Designing a minibinder against a Phenylobacterium MmcQ/YjbR family protein

The target is an MmcQ/YjbR family DNA-binding protein from Phenylobacterium, possibly a single domain of it, and the binder has 90 residues.

Target sequence: MTSDEFRALVLSFPDVEEGFNMASVVFKANGKVVARLLSQTEAMLAGMTYDERELLLESRPEVFRITPHYKDYRGVIARLAPLDSDTCRLLLERRWREAAPKSLVKAFDAAKERDRGSPA

Starting design: SKVKKIKKKIKKVAKIMAKLIKKILKLKKKGIKSEDELDEYADLMDNLEYAVKLMDKLMKELKKNGGEDDGGDGKYDYKELKKAAKKVLQ

Modelled complex:
């Protein structure tokens, strides 16, 4: 995916705020980092355990990497070009659900059920 | 002049690098325990890495324009500052 596509995907989640530091773009929900756009070609995806990161690094090394810089941080670096939108959405939604207020997550789930035509 | 403008930028970046190193070392001494502290640490480390790259770029630009790297500005030794930054970034 492109950096513009990544940015659009992150901002599609409710209440995600875009911020800037000297080096990168930072996306937060409820004051917690969801992701960072590190360059036009790489992003950092937050909110995973070291075991989950190790699994991603082992199974998809063409997509996921880590640096000593981020070793102690709970996240992984993803190369955007080989990163598919479905995998990206899954990881971002999981972190967003963890970070966002529970009432907002409930509203998101309720809207999702209406969009599915409420077959239940 | 062009050389004088480049030297001014180098001095500003050196000041930023020194502040970032100080903040990172202070945060590490205190201990990085909360998610907010981890986020602050990541911000500072990203910014320091960027500042080092910017300093290298400005030093190359200085040489291209016939300027000489005088090794410092009386307040900072640029070689030692870059060495300290790289040690922190390891």
């Amino acid at each position: 995916m492109t950096s513009d596509e990544f940015r659009a995907l992150v901002l599609s989640f409710p209440d995600v705020e875009e911020g800037f530091n000297m080096a990168s773009v930072v996306f937060k929900a409820n004051g917690k980092v969801v992701a960072r756009l590190l360059s036009q070609t790489e992003a950092m995806l937050a909110g995973m355990t070291y075991d989950e990161r190790e699994l991603l690094l082992e199974s998809r090394p063409e997509v996921f990497r880590i640096t000593p810089h981020y070793k102690d941080y709970r996240g992984v670096i993803a190369r955007l070009a080989p990163l598919d939108s479905d995998t990206c959405r899954l990881l971002l939604e999981r972190r967003w659900r963890e970070a966002a207020p529970k009432s907002l997550v409930k509203a998101f789930d309720a809207a999702k059920e209406r969009d599915r035509g409420s077959p239940a | 002049s062009k050389v004088k403008k480049i030297k001014k930028k180098i001095k500003k970046v050196a000041k930023i690098m020194a502040k970032l190193i100080k903040k990172i070392l202070k945060l590490k001494k205190k201990g990085i325990k909360s998610e907010d502290e981890l986020d602050e640490y990541a911000d500072l480390m990203d910014n320091l890495e960027y500042a080092v790259k910017l300093m290298d770029k400005l030093m190359k630009e200085l040489k291209k324009n016939g300027g000489e790297d005088d090794g410092g500005d009386g307040k900072y030794d640029y070689k030692e500052l870059k060495k300290a930054a790289k040690k922190v970034l390891q």

All structures and outcomes here come from prediction, and none from experiment.

The starting design binds mainly through its second helix. At one end, binder Glu35 pairs with target Arg95, while binder Leu38, Asp39 and Ala42 gather around target Tyr73. In the middle, binder Asp43 pairs with Arg36 on a target strand, and binder Met45 and Asp46 meet a target helix at His69. Farther along, binder Asn47 and Tyr50, with Ile16 from the first helix, lie against the target loop running from Asn21 to Ser24. Each candidate is compared with its parent, the best design so far.

Is D39M+N47I predicted to bind more poorly than the parent? Yes, and no reliable pose emerges. Binder Asp39 hydrogen-bonds to target Tyr73, and binder Asn47 to the backbone of target Ala23. Neither hydrophobic replacement can make those side-chain bonds, though either change could be responsible.

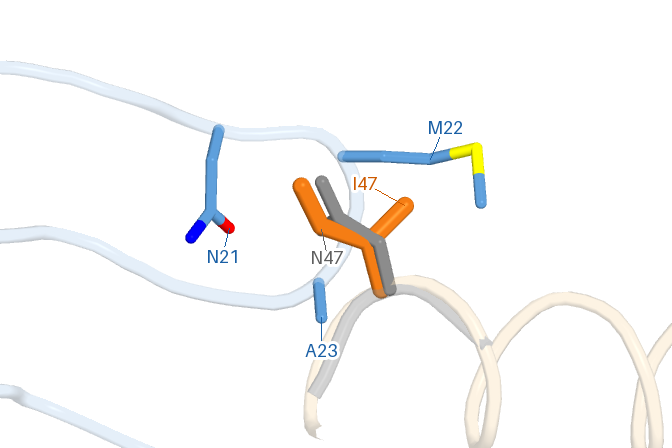
N47I overlaid on the parent's pose near target Asn21, Met22 and Ala23, with the old side chain gray, the new one orange and target residues blue. In every panel, a dashed line is a polar contact in that particular model; the text follows the consensus of the predictions, so the two can differ.

Would E35D+D43S be expected to mature affinity? No, predicted affinity erodes, and the binder's placement is uncertain. The shorter acid at binder position 35 may not reach target Arg95, and serine at 43 lacks the charge that paired with target Arg36.

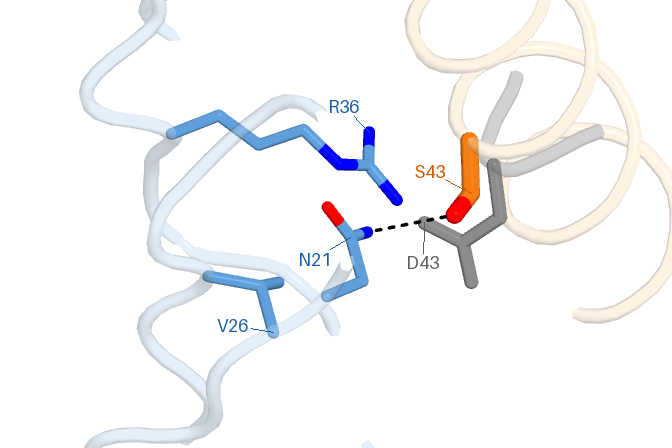
D43S beside target Asn21, Val26 and Arg36.

Does L20I+E35Y+D43T+N47R damage the modelled interface? Yes, binding likely suffers, with no dependable pose. Binder Leu20 only grazes target Met22, so the other changes seem likelier causes: they remove the acids paired with target Arg95 and Arg36 and put a long, positive side chain against the Asn21 loop.

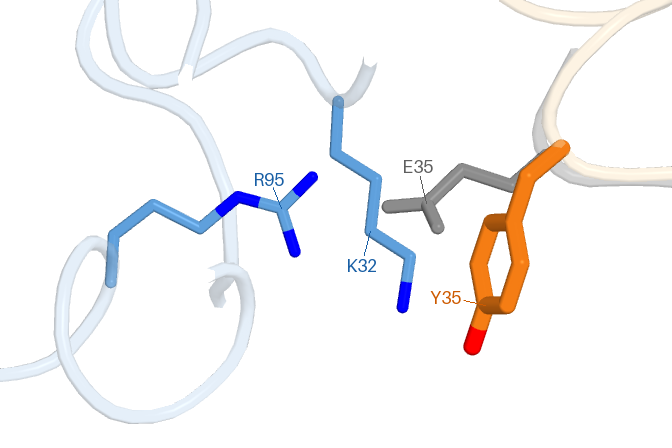
E35Y overlaid on the parent's pose near target Lys32 and Arg95.

Before D46S goes on an order sheet, is it predicted to hurt binding? Yes, binding suffers and the pose is unresolved. Binder Asp46 hydrogen-bonds to target His69 and Tyr70. Serine is shorter and uncharged, and probably cannot hold this central polar site.

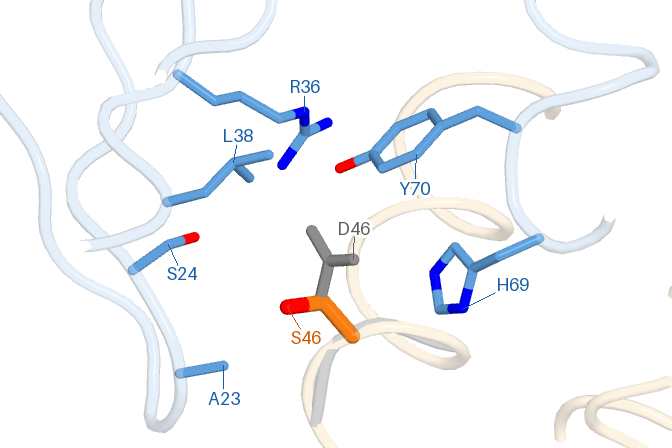
D46S overlaid on the parent's pose near target Arg36, His69 and Tyr70.

Is A42I+N47E a poorer binder than the parent? No, it is a better one in the prediction, and becomes the parent. Binder Ile42 keeps alanine's contacts with target Tyr70 and Tyr73 and also reaches His69, plausibly filling space among the rings. Binder Glu47 hydrogen-bonds to the target backbone at Met22 rather than Ala23. The pair gains even though binder Asp39 and Asp43 lose hydrogen bonds to target Arg36 and Asn21, respectively.

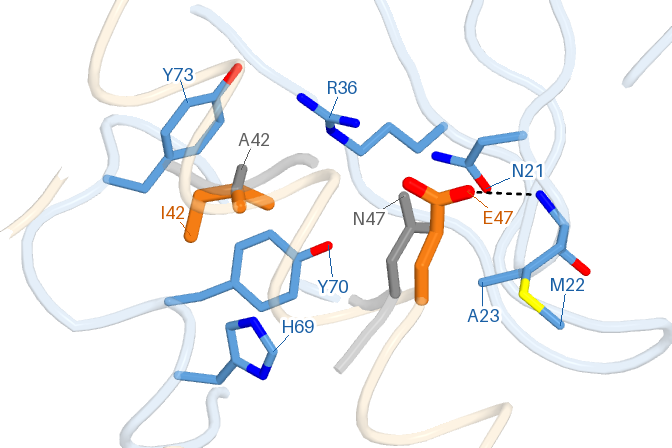
N47E and A42I with target Asn21, Met22, His69, Tyr70 and Tyr73.

Would E35L+D43N+E47I+A51L count as affinity maturation? No, predicted affinity erodes sharply, leaving no trustworthy pose. The binder gives up the acids that engage target Arg95, Arg36 and the Met22 backbone, while position 51 grows beside target Met22. Their separate costs are unknown.

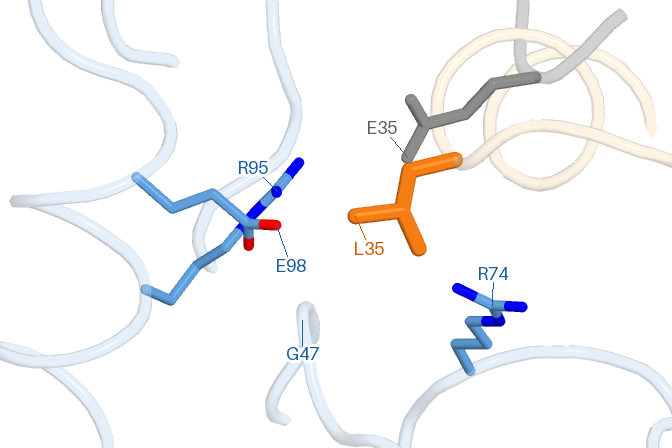
E35L near target Arg74, Arg95 and Glu98.

Does D39A+D43I damage the interface? No, it likely benefits binding in the model, and both changes carry forward. Binder Ala39 still rests on target Tyr73, without the hydrogen bond. Binder Ile43 trades a salt bridge with target Arg36 for packing against that residue and Val26, suggesting that this strand surface welcomes a hydrophobic group. Meanwhile, binder Glu35 switches from target Arg95 to Arg74, binder Asp36 pairs with target Lys32, and binder Asp46 loses its bond to target Tyr70.

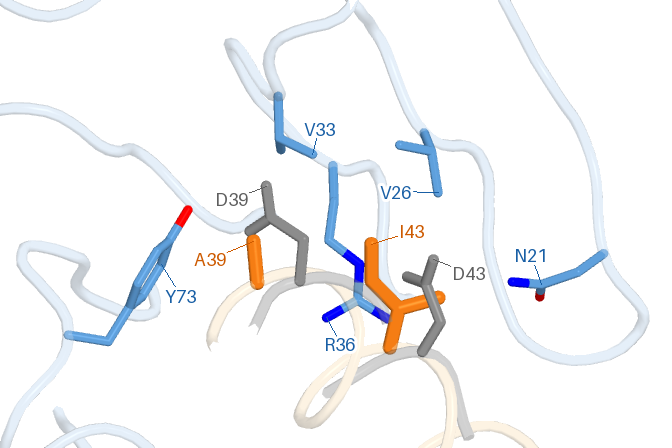
D43I and D39A with target Val26, Val33, Arg36 and Tyr73.

Before ordering E47N, should we expect it to hurt binding? Yes, predicted binding suffers badly, and no firm pose is found. Binder Glu47 lies against target Asn21, Met22 and Ala23, where an acid may be better at engaging the loop's backbone NH groups. Asparagine did hold this position in the starting design, so its cost seems to depend on the surrounding residues.

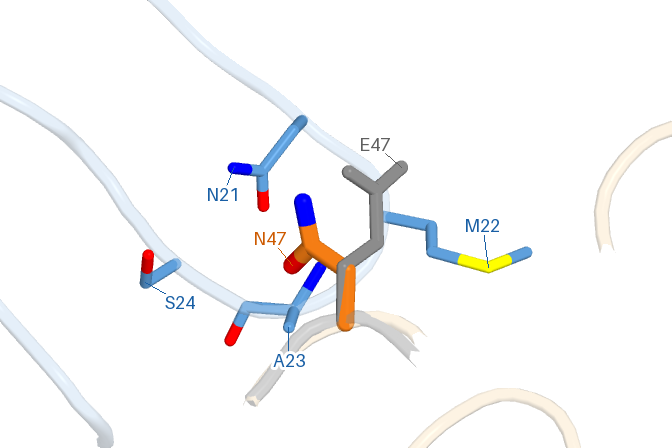
E47N overlaid on the parent's pose beside target Asn21 through Ser24.

Is E35F+I43L a poorer binder than the parent? Yes, it is predicted to be far poorer. Binder Phe35 touches target Ala46, Tyr73, Arg74 and Arg95 but cannot keep the Arg74 salt bridge. Binder Leu43 meets the same residues as isoleucine. Despite new salt bridges elsewhere, binder Ile42 and Met45 lose target His69, and binder Leu38 loses target Asp72, hinting that the helix seats less well.

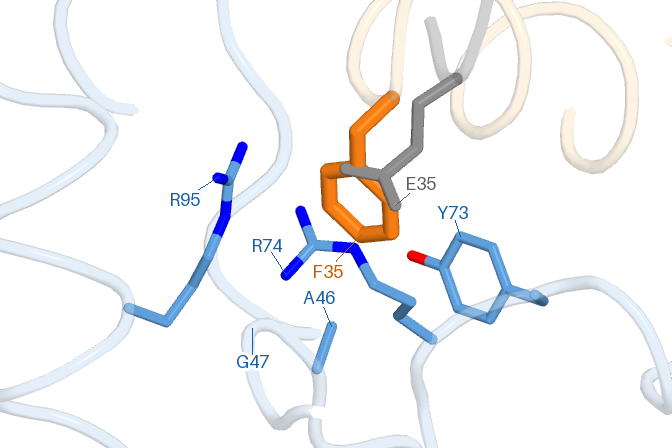
E35F among target Ala46, Tyr73, Arg74 and Arg95.

Would D36A+I42F mature affinity? No, computed affinity falls steeply and the pose is uncertain. Alanine removes binder Asp36's salt bridge with target Lys32, and phenylalanine may be too bulky for the space binder Ile42 fills beside target Tyr70 and Tyr73.

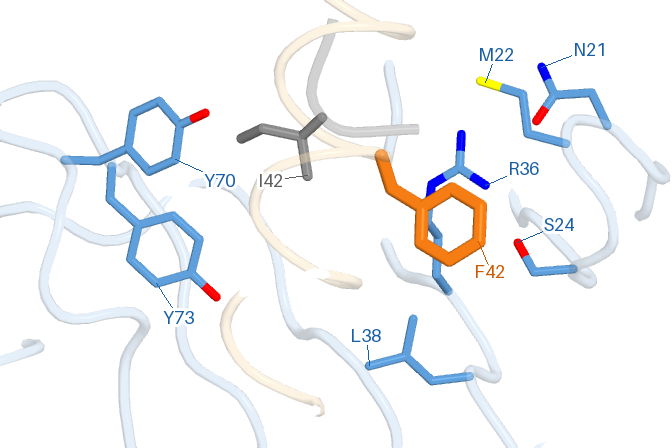
I42F near target Arg36, Tyr70 and Tyr73.

Does M45Y harm the interface? No, it is predicted to benefit binding, and joins the parent. Binder Tyr45 contacts target His69 as methionine did, but a flat ring may fit the histidine better. The effect seems to spread along the helix: binder Glu35, Asp46 and Glu47 regain their links to target Arg95, Tyr70 and the Met22 backbone, respectively.

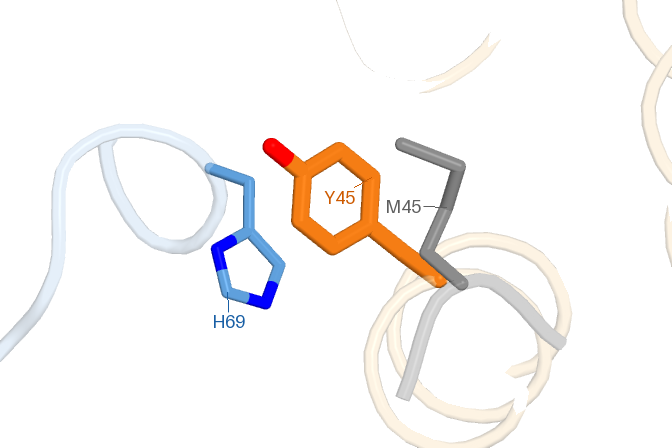
M45Y beside target His69.

If we order L38Q, should we expect weaker binding? No, the prediction is essentially neutral, and the parent keeps leucine. Binder Leu38 touches target Asp72 and Tyr73; glutamine gives up Tyr73 but hydrogen-bonds to the Asp72 backbone. That gain may offset the loss of bonds from binder Asp46 and Glu47 to target Tyr70 and Ser24.

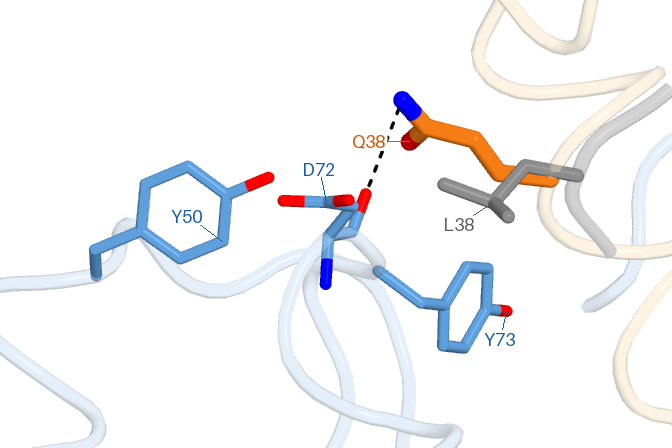
L38Q near target Tyr50, Asp72 and Tyr73.

Is I42F+E47H a poorer binder than the parent? Yes, much poorer by prediction, with no convincing pose. Phenylalanine may again crowd the target's tyrosines. Binder Glu47 now hydrogen-bonds along the target backbone from Met22 to Ser24 and to the serine side chain, a network histidine is unlikely to reproduce.

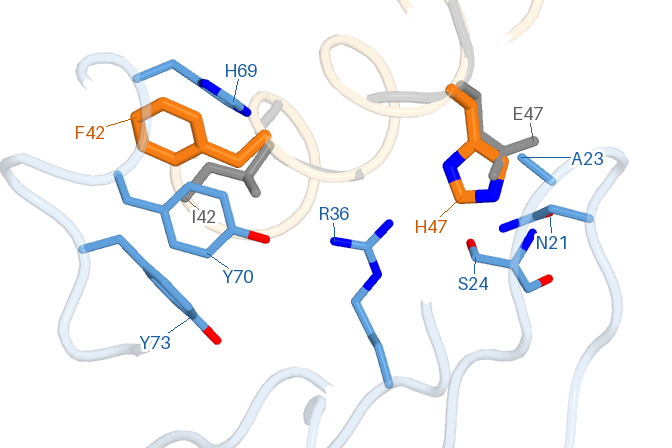
I42F and E47H overlaid on the parent's pose near target Asn21, Ser24, Tyr70 and Tyr73.

Would D36Q be considered affinity-maturing? No, it greatly erodes predicted affinity. Binder Asp36 pairs with target Lys32, whereas the neutral glutamine only brushes target Arg65, Thr67 and Pro68 in a different pose. The salt bridge probably helps fix where the binder sits.

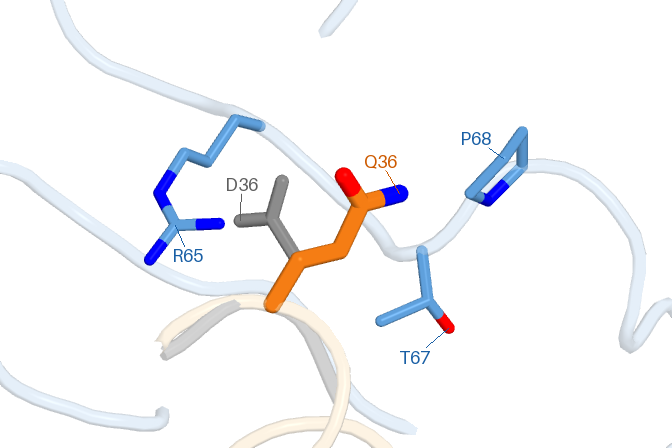
D36Q near target Arg65, Thr67 and Pro68, with the parent overlaid on the new pose.

Does E35Q+A51H damage the interface? Yes, modelled binding suffers heavily. Binder Gln35 hydrogen-bonds to the target backbone at Asp72 and Arg74, but the salt bridges with Arg74 and Arg95 are gone. Binder His51 presses on target Met22, while binder Glu47 loses its bonds to target Ser24 and binder Asp46 its bond to target Tyr70. Lost charge, added bulk or both could be the cause.

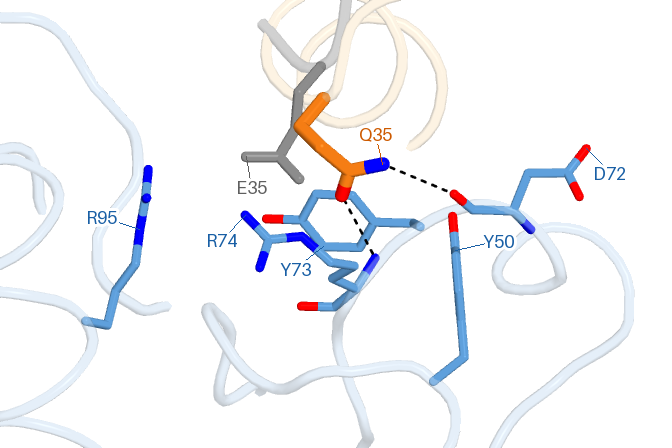
E35Q with target Asp72, Tyr73, Arg74 and Arg95.

Before D46V+A51V is ordered, is it expected to hurt binding? Yes, severely, and it yields no credible pose. Binder Asp46 now pairs with target Arg36 as well as bonding to His69 and Tyr70, and valine can do none of this. The earlier serine result points to position 46, though a larger binder residue 51 beside target Met22 may contribute.

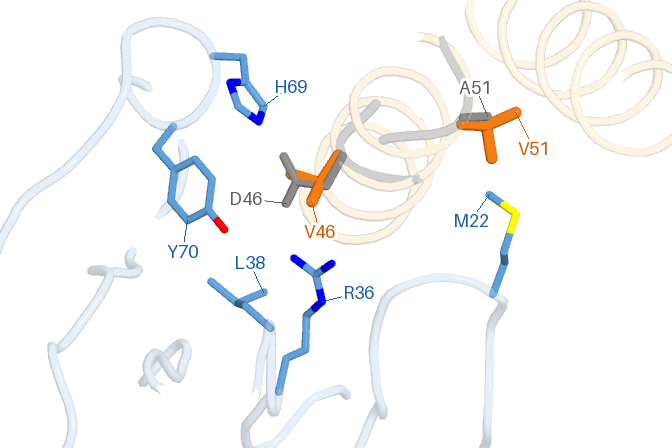
D46V and A51V overlaid on the parent's pose near target Met22, Arg36, His69 and Tyr70.

Is I43Q+E47T a poorer binder than the parent? Yes, far poorer in the model, which cannot place it with confidence. Glutamine at binder position 43 sets a polar group against target Val26, and threonine at 47 probably lacks the reach and charge to grip the target's Asn21 loop.

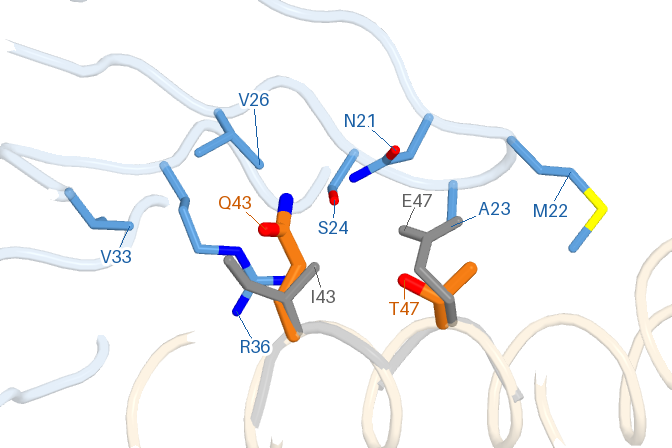
E47T and I43Q overlaid on the parent's pose near target Asn21, Ser24, Val26 and Arg36.

Would I16T+L38A+E47D+Y50F mature affinity? Yes, predicted affinity improves, and all four changes are kept. Binder Asp47 stays acidic and hydrogen-bonds to target Asn21 and the backbone of Met22 and Ala23. Binder Phe50 keeps tyrosine's packing on those last two residues, Thr16 only skims target Met22, and Ala38 retains target Tyr73. Binder Ile43 and Ala51 now pack against target Asn21 and Met22, respectively, although binder Glu35 loses target Arg95 and binder Asp46 loses target Tyr70. Smaller side chains may let the helix settle closer to the loop, but no single change can be credited.

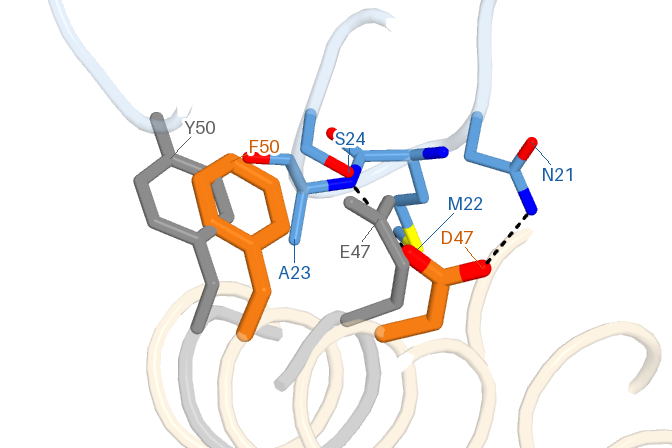
E47D and Y50F beside target Asn21, Met22, Ala23 and Ser24.

That candidate is the best overall, with a confidently modelled interface and much better predicted binding than the start. It carries I16T+L38A+D39A+A42I+D43I+M45Y+N47D+Y50F.

Final design: SKVKKIKKKIKKVAKTMAKLIKKILKLKKKGIKSEDEAAEYIILYDDLEFAVKLMDKLMKELKKNGGEDDGGDGKYDYKELKKAAKKVLQ

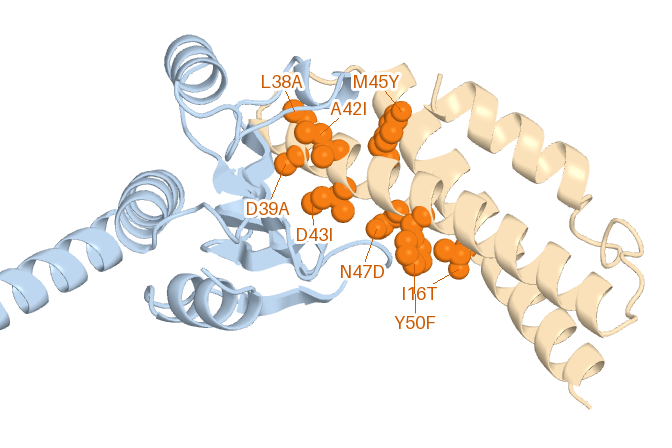
The final complex, with the target pale blue, the binder pale orange and side chains that differ from the start as orange spheres.

What does this target want from a binder? The predictions favor a helix with well-placed acids around a hydrophobic center. Single changes support binder Asp36 facing target Lys32, Asp46 facing target Arg36 and His69, and an acid at 47 against the target's Asn21 loop. Binder Glu35, facing target Arg74, also looks worth keeping, although it was only changed in combinations.

For packing, the predictions favor binder Tyr45 on target His69 and, with evidence only from combined changes, Ile42 among the target's aromatic rings, Ile43 on target Val26, Ala39 on target Tyr73 and Phe50 on target Met22. Binder position 38 appears tolerant. The predictions argue against neutralizing the acids at binder positions 35, 36, 46 and 47. Phenylalanine at 42, polar replacements at 43 and residues larger than alanine at 51 also merit caution, since they appear only in candidates predicted to bind worse, though always alongside other changes.